# Side-chain replacements in a minibinder against glyoxalase

The starting design was a 73-residue minibinder that laid its second and third helices across several strands of its target, glyoxalase.

Target sequence: MAIKLENVGIAVRDLEAAISFFTDLGLIVVGRDTVSGEWTDTAVGLDGNHSKIAMLHTPDGHGRLELFEYIHPEAIESNATRPNEIGMHRVAFSVDDLDAALEIAARHGCLPLRGVATYEDIYKLTYIRGPSGIIVMLAEELKKA

Starting binder sequence: GIEEKFRAMVEESREALARKGQGMDPSELAIEFFARMNLFREKHGLSLRQAFHLYRKQERRVEAFIGEILAAQ

Co-folded model of the target and the binder:
């Protein structure tokens, strides 16, 4: 038996807004579709499942997201979560210019939860509040070997 | 079949991007390829999942020709 990570799936309130955020940060759109049908009810565990989806990759193809905007059943809103909530997951990206990435994120209304940390001359990093309230970690490596 | 047509589209993309892709970075080349994949998908009435399944079988070829285009710059 072999296993590979295919993607991280994220439910979002507004698919095009989320796509715009991630593509402005450098991800590319693989494609968009609308998904419905009995097979998806079985796979997902919802009745009458109907969603708009987008597949996004980092340029190197290794970071893969699948974004979902639910048409039916109605999306369940949740409070913006804290990093220490059980079951919470976040997505993290390395960037070559954290200040530039934060400026881009700010244009989308997506700001750090608190501030930017520096870990020993190695990394600058922060958690930001992403689209639909998700947590996105951004990190810049400061030294090269 | 559809797999053979997809492979032909990948080869056509390689040739087109070798000419058009001069000066493009990896993101721009990937964007151009996926634009062609989505046109192929629309032409053949495929879902994104079906087209991506075909892409996965050709993924190494696509990565290889993008690498060749970048190296030629």

Binder helix 2 ran along the target strand from Ile28 to Asp33, while helix 3 reached target Met55, His57, Glu6 and Arg64. All structures and binding effects described here were computed, and none was measured. Each mutant was made from, and compared with, the incumbent, meaning the best design up to that point.

## Phe52Tyr

Replacing Phe52 in helix 3 with tyrosine was predicted to strengthen binding, and the mutant became the incumbent. The ring still lay against target Val30, Met55 and His57, and its new hydroxyl hydrogen-bonded to His57. Adding a polar bond without sacrificing packing probably explained the gain.

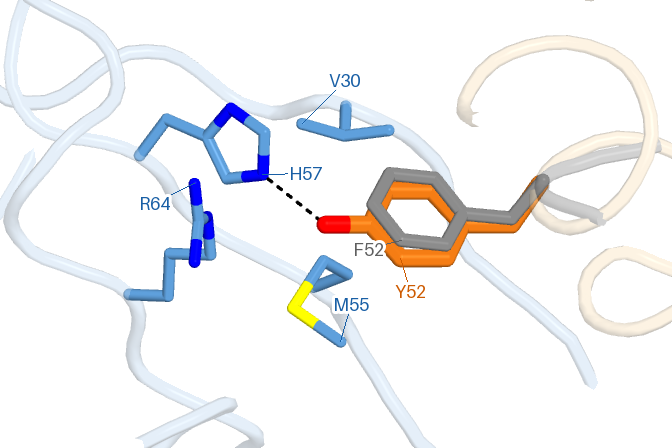
Phe52Tyr beside target Val30, Met55, His57 and Arg64, with the old side chain gray, the new one orange and target residues blue. In every panel, a dashed line is a polar contact in that particular model; the text counts only contacts that most of the models share.

## Arg49Val

The Arg49Val mutant was predicted to bind more weakly and was set aside. Arginine had reached from helix 3 to rest on target Trp39, whereas valine made no lasting contact. The short, branched side chain apparently could not span the gap.

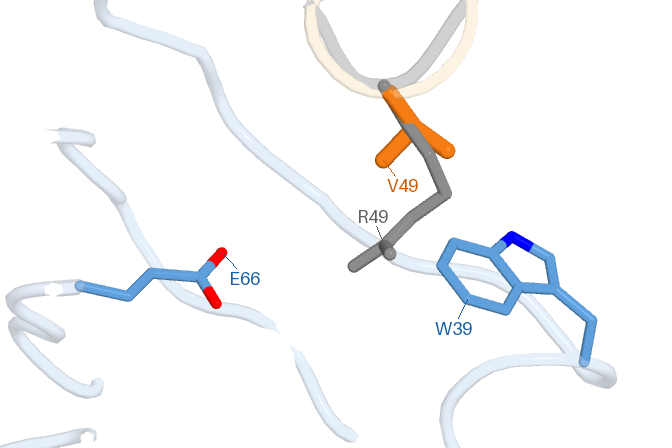
Arg49Val with target Trp39 and Glu66.

## Glu63Tyr

Glu63Tyr, in helix 3, had a positive predicted effect and was carried forward. Glutamate had no stable partner, but tyrosine settled against Asp60 and Gly61 in a target loop and hydrogen-bonded to the Pro59 backbone. Covering this loop, and removing a negative charge near Asp60, may both have helped.

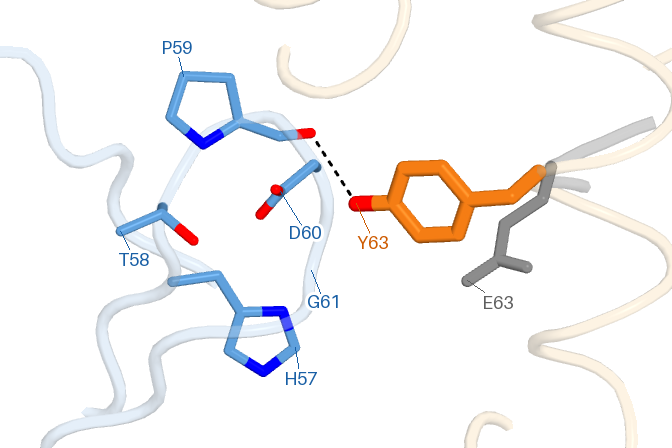
Glu63Tyr with the target stretch from His57 to Gly61.

## Phe34Gly

Predicted binding fell sharply with Phe34Gly in helix 2. Phenylalanine had covered target Ile28 and Val30, and glycine has no side chain to shield these nonpolar residues. The mutant could not be placed reliably on the target, so its contacts were unknown.

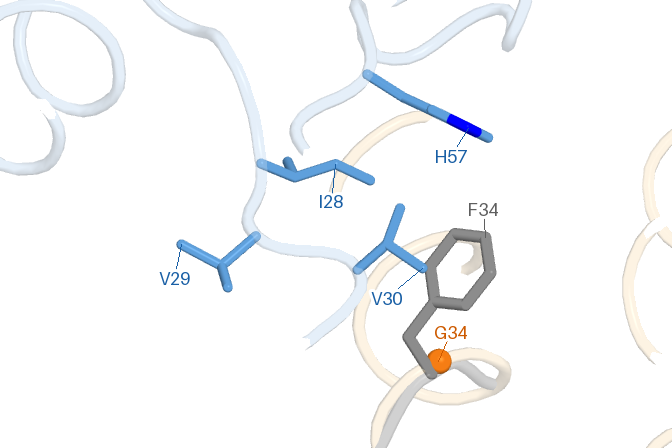
Phe34Gly overlaid on the earlier design's pose, with target Ile28, Val29, Val30 and His57.

## Phe34Met

Phe34Met was predicted to weaken binding greatly, so phenylalanine stayed. Methionine still touched target Val30 but no longer met Ile28. Hydrophobic character alone seemed insufficient, perhaps because a flexible chain cannot cover this patch as a broad, flat ring does.

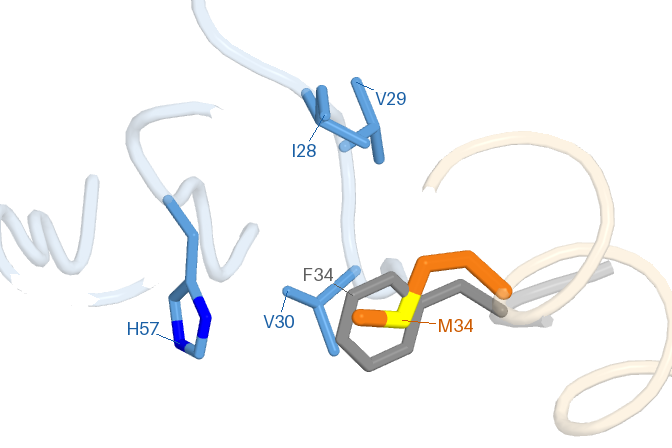
Phe34Met near target Ile28, Val29, Val30 and His57.

## Tyr52Phe

The reversion Tyr52Phe had a negative predicted effect, and tyrosine was retained. Packing against target Val30, Met55 and His57 survived, but the hydrogen bond to His57 disappeared, as did the one from binder Tyr63 to target Pro59. This supported a useful role for the hydroxyl at position 52.

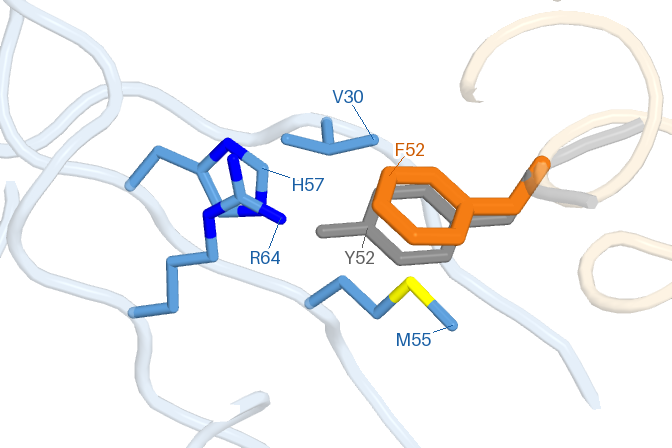
Tyr52Phe among target Val30, Met55, His57 and Arg64.

## Met37Trp

Met37Trp, in helix 2, left predicted binding essentially unchanged and was not adopted. Methionine had only grazed target Val30. Tryptophan rested on it more fully, and binder Leu48 gained contact with target Ile53, but the added packing brought no evident benefit.

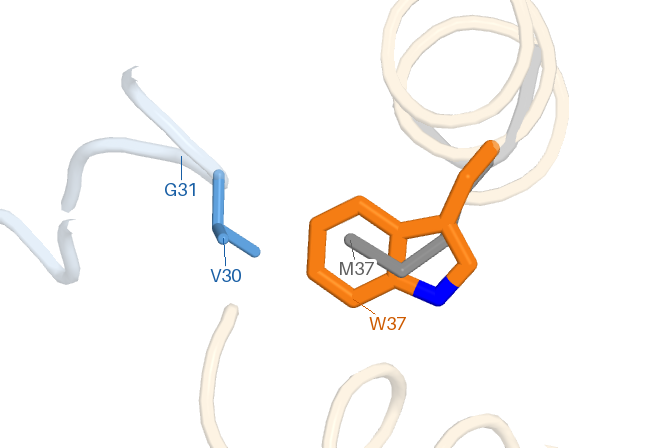
Met37Trp beside target Val30 and Gly31.

## Leu48Ile

With Leu48Ile in helix 3, the design was predicted to bind more weakly, so leucine remained. Isoleucine preserved contact with target Gly31 and Asp33, including the hydrogen bond from its own backbone to Asp33, but exchanged target Arg32 for Ile53. Branching closer to the backbone may have fitted this strand less well, despite a new salt bridge from binder Arg49 to target Glu66.

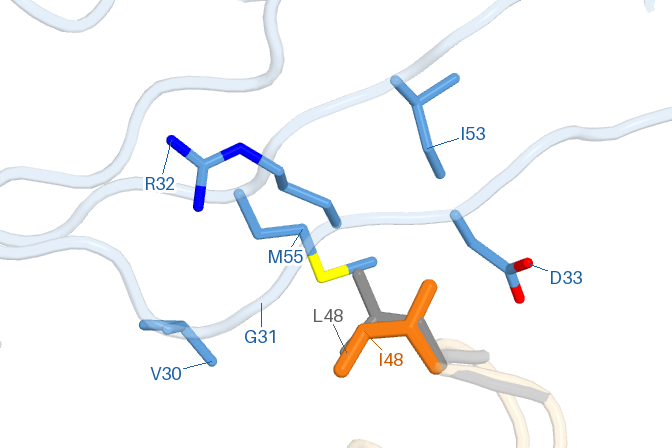
Leu48Ile with target Val30 through Asp33, Ile53 and Met55.

## Arg60Tyr

The predicted effect of Arg60Tyr was neutral, and the incumbent stood. Neither side chain at this helix 3 position engaged the target persistently, which probably explained why so different a residue mattered so little.

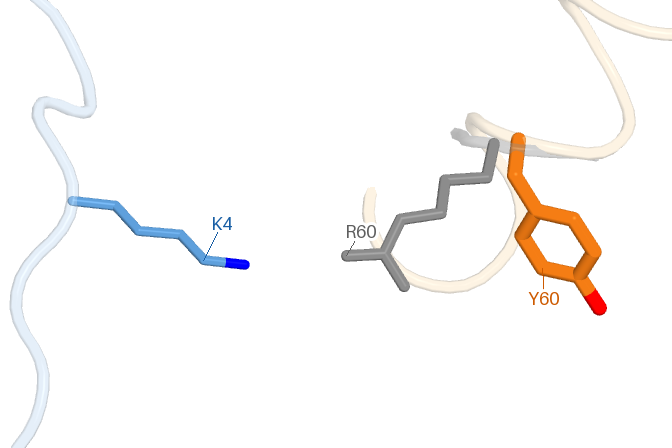
Arg60Tyr shown with target Lys4.

## Tyr52Thr

Tyr52Thr was predicted to bind far more weakly and was dropped. No dependable arrangement of the complex emerged. Threonine retains a hydroxyl, but it was presumably too short to replace the ring that had covered target Val30, Met55 and His57.

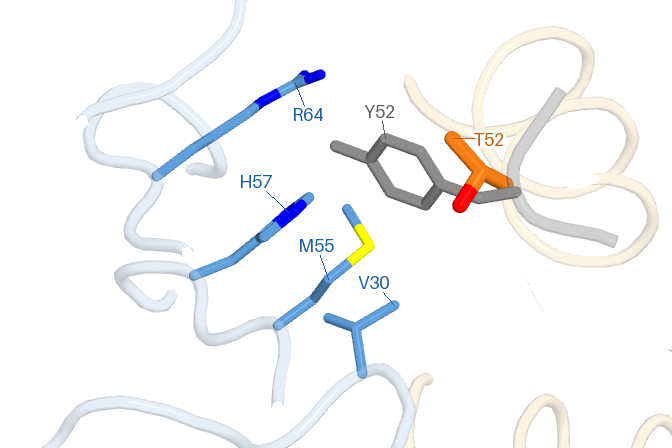
Tyr52Thr with target Val30, Met55, His57 and Arg64.

## Tyr63Leu

Tyr63Leu made little difference to predicted binding, so tyrosine stayed. Leucine still touched target Asp60 but gave up Gly61 and the hydrogen bond to Pro59, and binder Ser27 also lost touch with Pro59. The bond therefore seemed dispensable, with a bulky, uncharged side chain against the loop being enough.

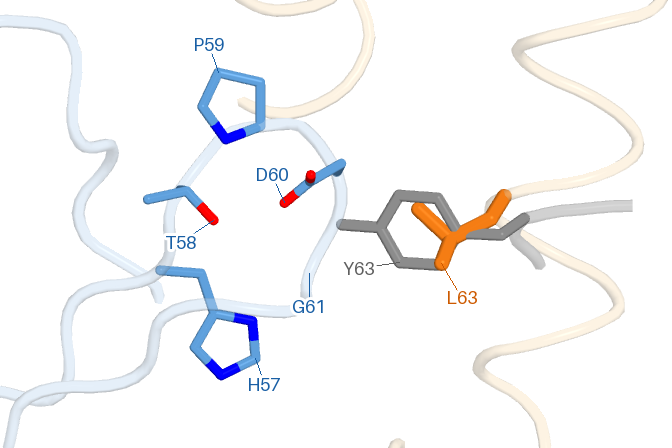
Tyr63Leu alongside target His57 through Gly61.

## Ser27Arg

The helix 2 mutant Ser27Arg was predicted to bind more tightly and took over as incumbent. Serine had touched only target Pro59. Arginine kept that contact, lay along target Gly26 and Ile28, and hydrogen-bonded to the backbone at Thr23, Gly26 and Leu27. Its long chain and guanidinium donors likely suited the carbonyl oxygens where a target helix gives way to a loop.

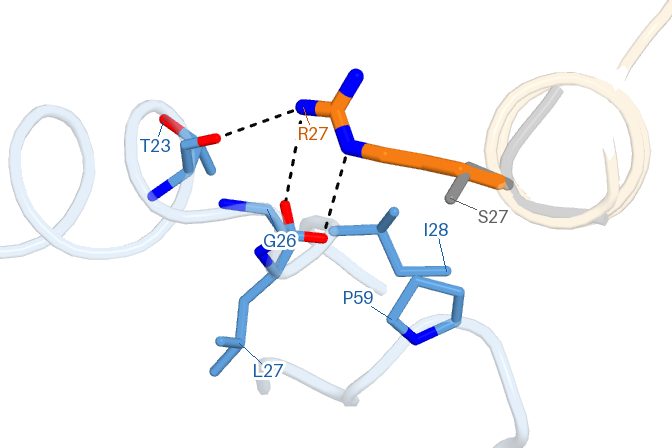
Ser27Arg with target Thr23, Gly26, Leu27, Ile28 and Pro59.

## Arg56Tyr

Arg56Tyr, in helix 3, was predicted to weaken binding and was not kept. Tyrosine packed and hydrogen-bonded with target Glu6, replacing arginine's salt bridge. The charge pair was apparently worth more, even though arginine had also sat near the positively charged target Arg64.

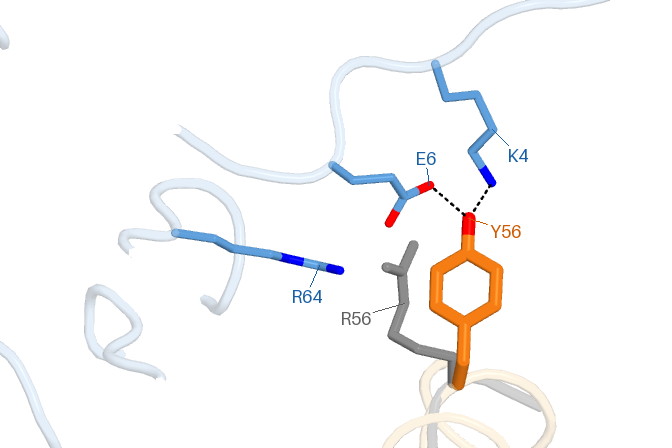
Arg56Tyr near target Lys4, Glu6 and Arg64.

## Leu48Tyr

For Leu48Tyr the predicted effect was strongly negative, leaving the incumbent in place. Tyrosine reached target Ile53 and Met55 but lost Arg32 and the backbone-mediated hydrogen bond to Asp33. Binder Arg41 also lost its salt bridge to Asp33, although binder Arg49 paired with target Glu66. The large ring may have levered the binder away from the strand.

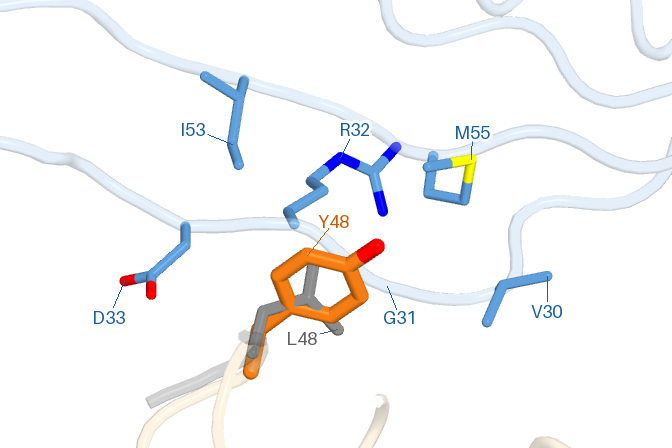
Leu48Tyr beside target Val30 through Asp33, Ile53 and Met55.

## Arg27Asn

Arg27Asn caused a large drop in predicted binding, so arginine was retained. Asparagine touched only target Pro59, and the backbone bonds to target Thr23, Gly26 and Leu27 vanished. Its amide can donate hydrogen bonds but probably lacked the reach.

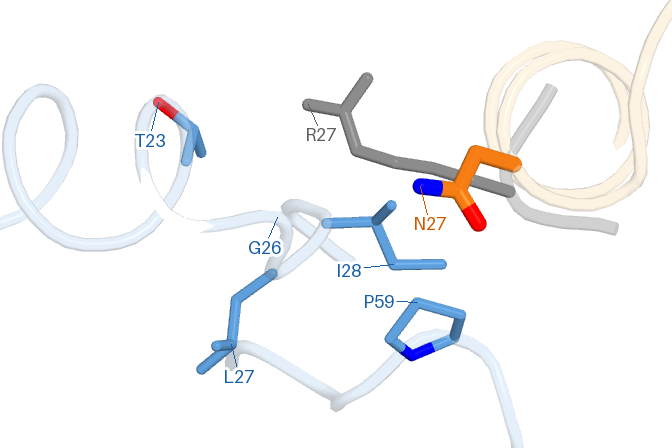
Arg27Asn with target Thr23, Gly26, Leu27, Ile28 and Pro59.

## Glu59Leu

The Glu59Leu mutant, altered in helix 3, was predicted to bind much more weakly and was discarded. Leucine traded the salt bridge with target Arg64 for contact with His57. Binder Tyr52 stopped packing against target Val30 and His57, and binder Arg41 lost its bridge to target Asp33, suggesting that the disturbance spread beyond the missing charge.

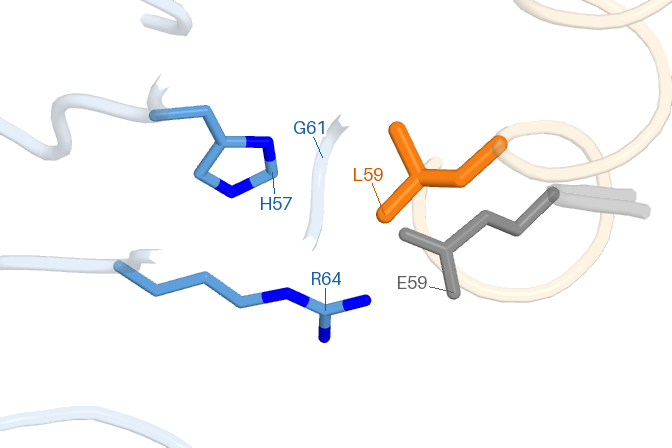
Glu59Leu near target His57, Gly61 and Arg64.

## Glu59Tyr

Glu59Tyr was predicted to weaken binding severely, and glutamate remained. Tyrosine lay against target Val30, but the salt bridge to target Arg64 was gone. Binder Arg49 also shifted from target Trp39 to Ile53 and Glu66. Together with the leucine result, this suggested that packing could not substitute for the negative charge.

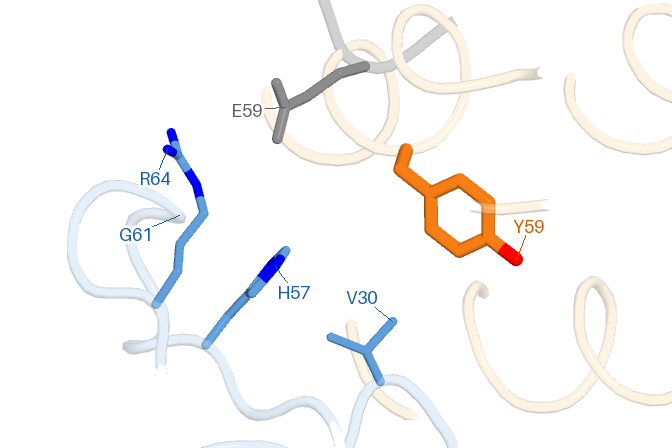
Glu59Tyr among target Val30, His57, Gly61 and Arg64.

## Phe34Tyr

Phe34Tyr had a negative predicted effect and was not adopted. The ring still covered target Ile28 and Val30 and added a hydrogen bond to His57, so the contacts did not explain the loss. One possibility was that removing water from the hydroxyl cost more than the bond returned.

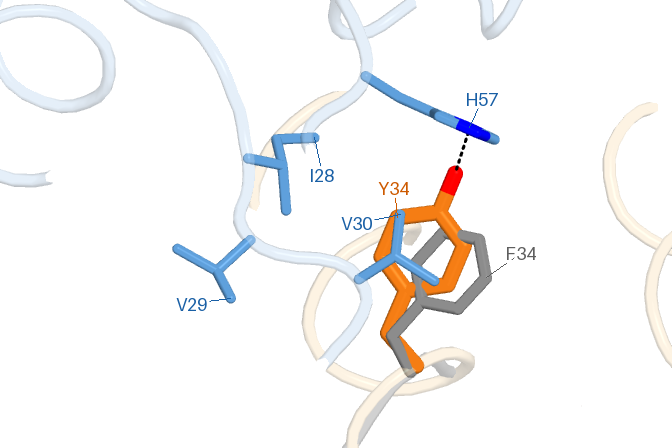
Phe34Tyr with target Ile28, Val29, Val30 and His57.

## The design with Ser27Arg, Phe52Tyr and Glu63Tyr

The best design overall carried Ser27Arg, Phe52Tyr and Glu63Tyr. It was predicted to bind far more tightly than the start, and its interface was modelled with confidence.

Final binder sequence: GIEEKFRAMVEESREALARKGQGMDPRELAIEFFARMNLFREKHGLSLRQAYHLYRKQERRVYAFIGEILAAQ

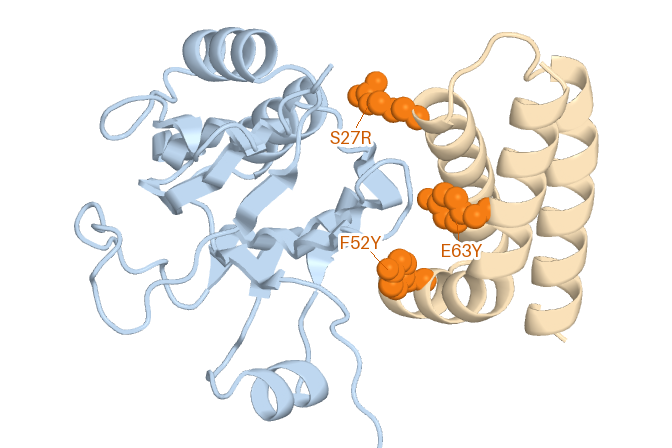
The final complex, with the target pale blue, the binder pale orange and the side chains that differ from the start as orange spheres.

## What this target wanted from a binder

On binder helix 2, the predictions favored a long hydrogen-bond donor, arginine, at position 27 and phenylalanine at 34 over target Ile28 and Val30. Binder Ile31, Asn38 and Arg41 also lined that strand but were never varied.

On helix 3, they favored leucine at 48 against the same strand, arginine at 49 reaching target Trp39, and tyrosine at 52 bonding to target His57. Binder Arg56 and Glu59 supplied charges opposite to target Glu6 and Arg64. Position 63 accepted either tyrosine or leucine against the target loop, while the replacements tried at 37 and 60 made little difference.

The predictions disfavored shortening the side chains at 27 or 49, removing the rings at 34 or 52, adding a hydroxyl at 34, reshaping or enlarging Leu48, and exchanging the salt bridges at 56 or 59 for uncharged contacts.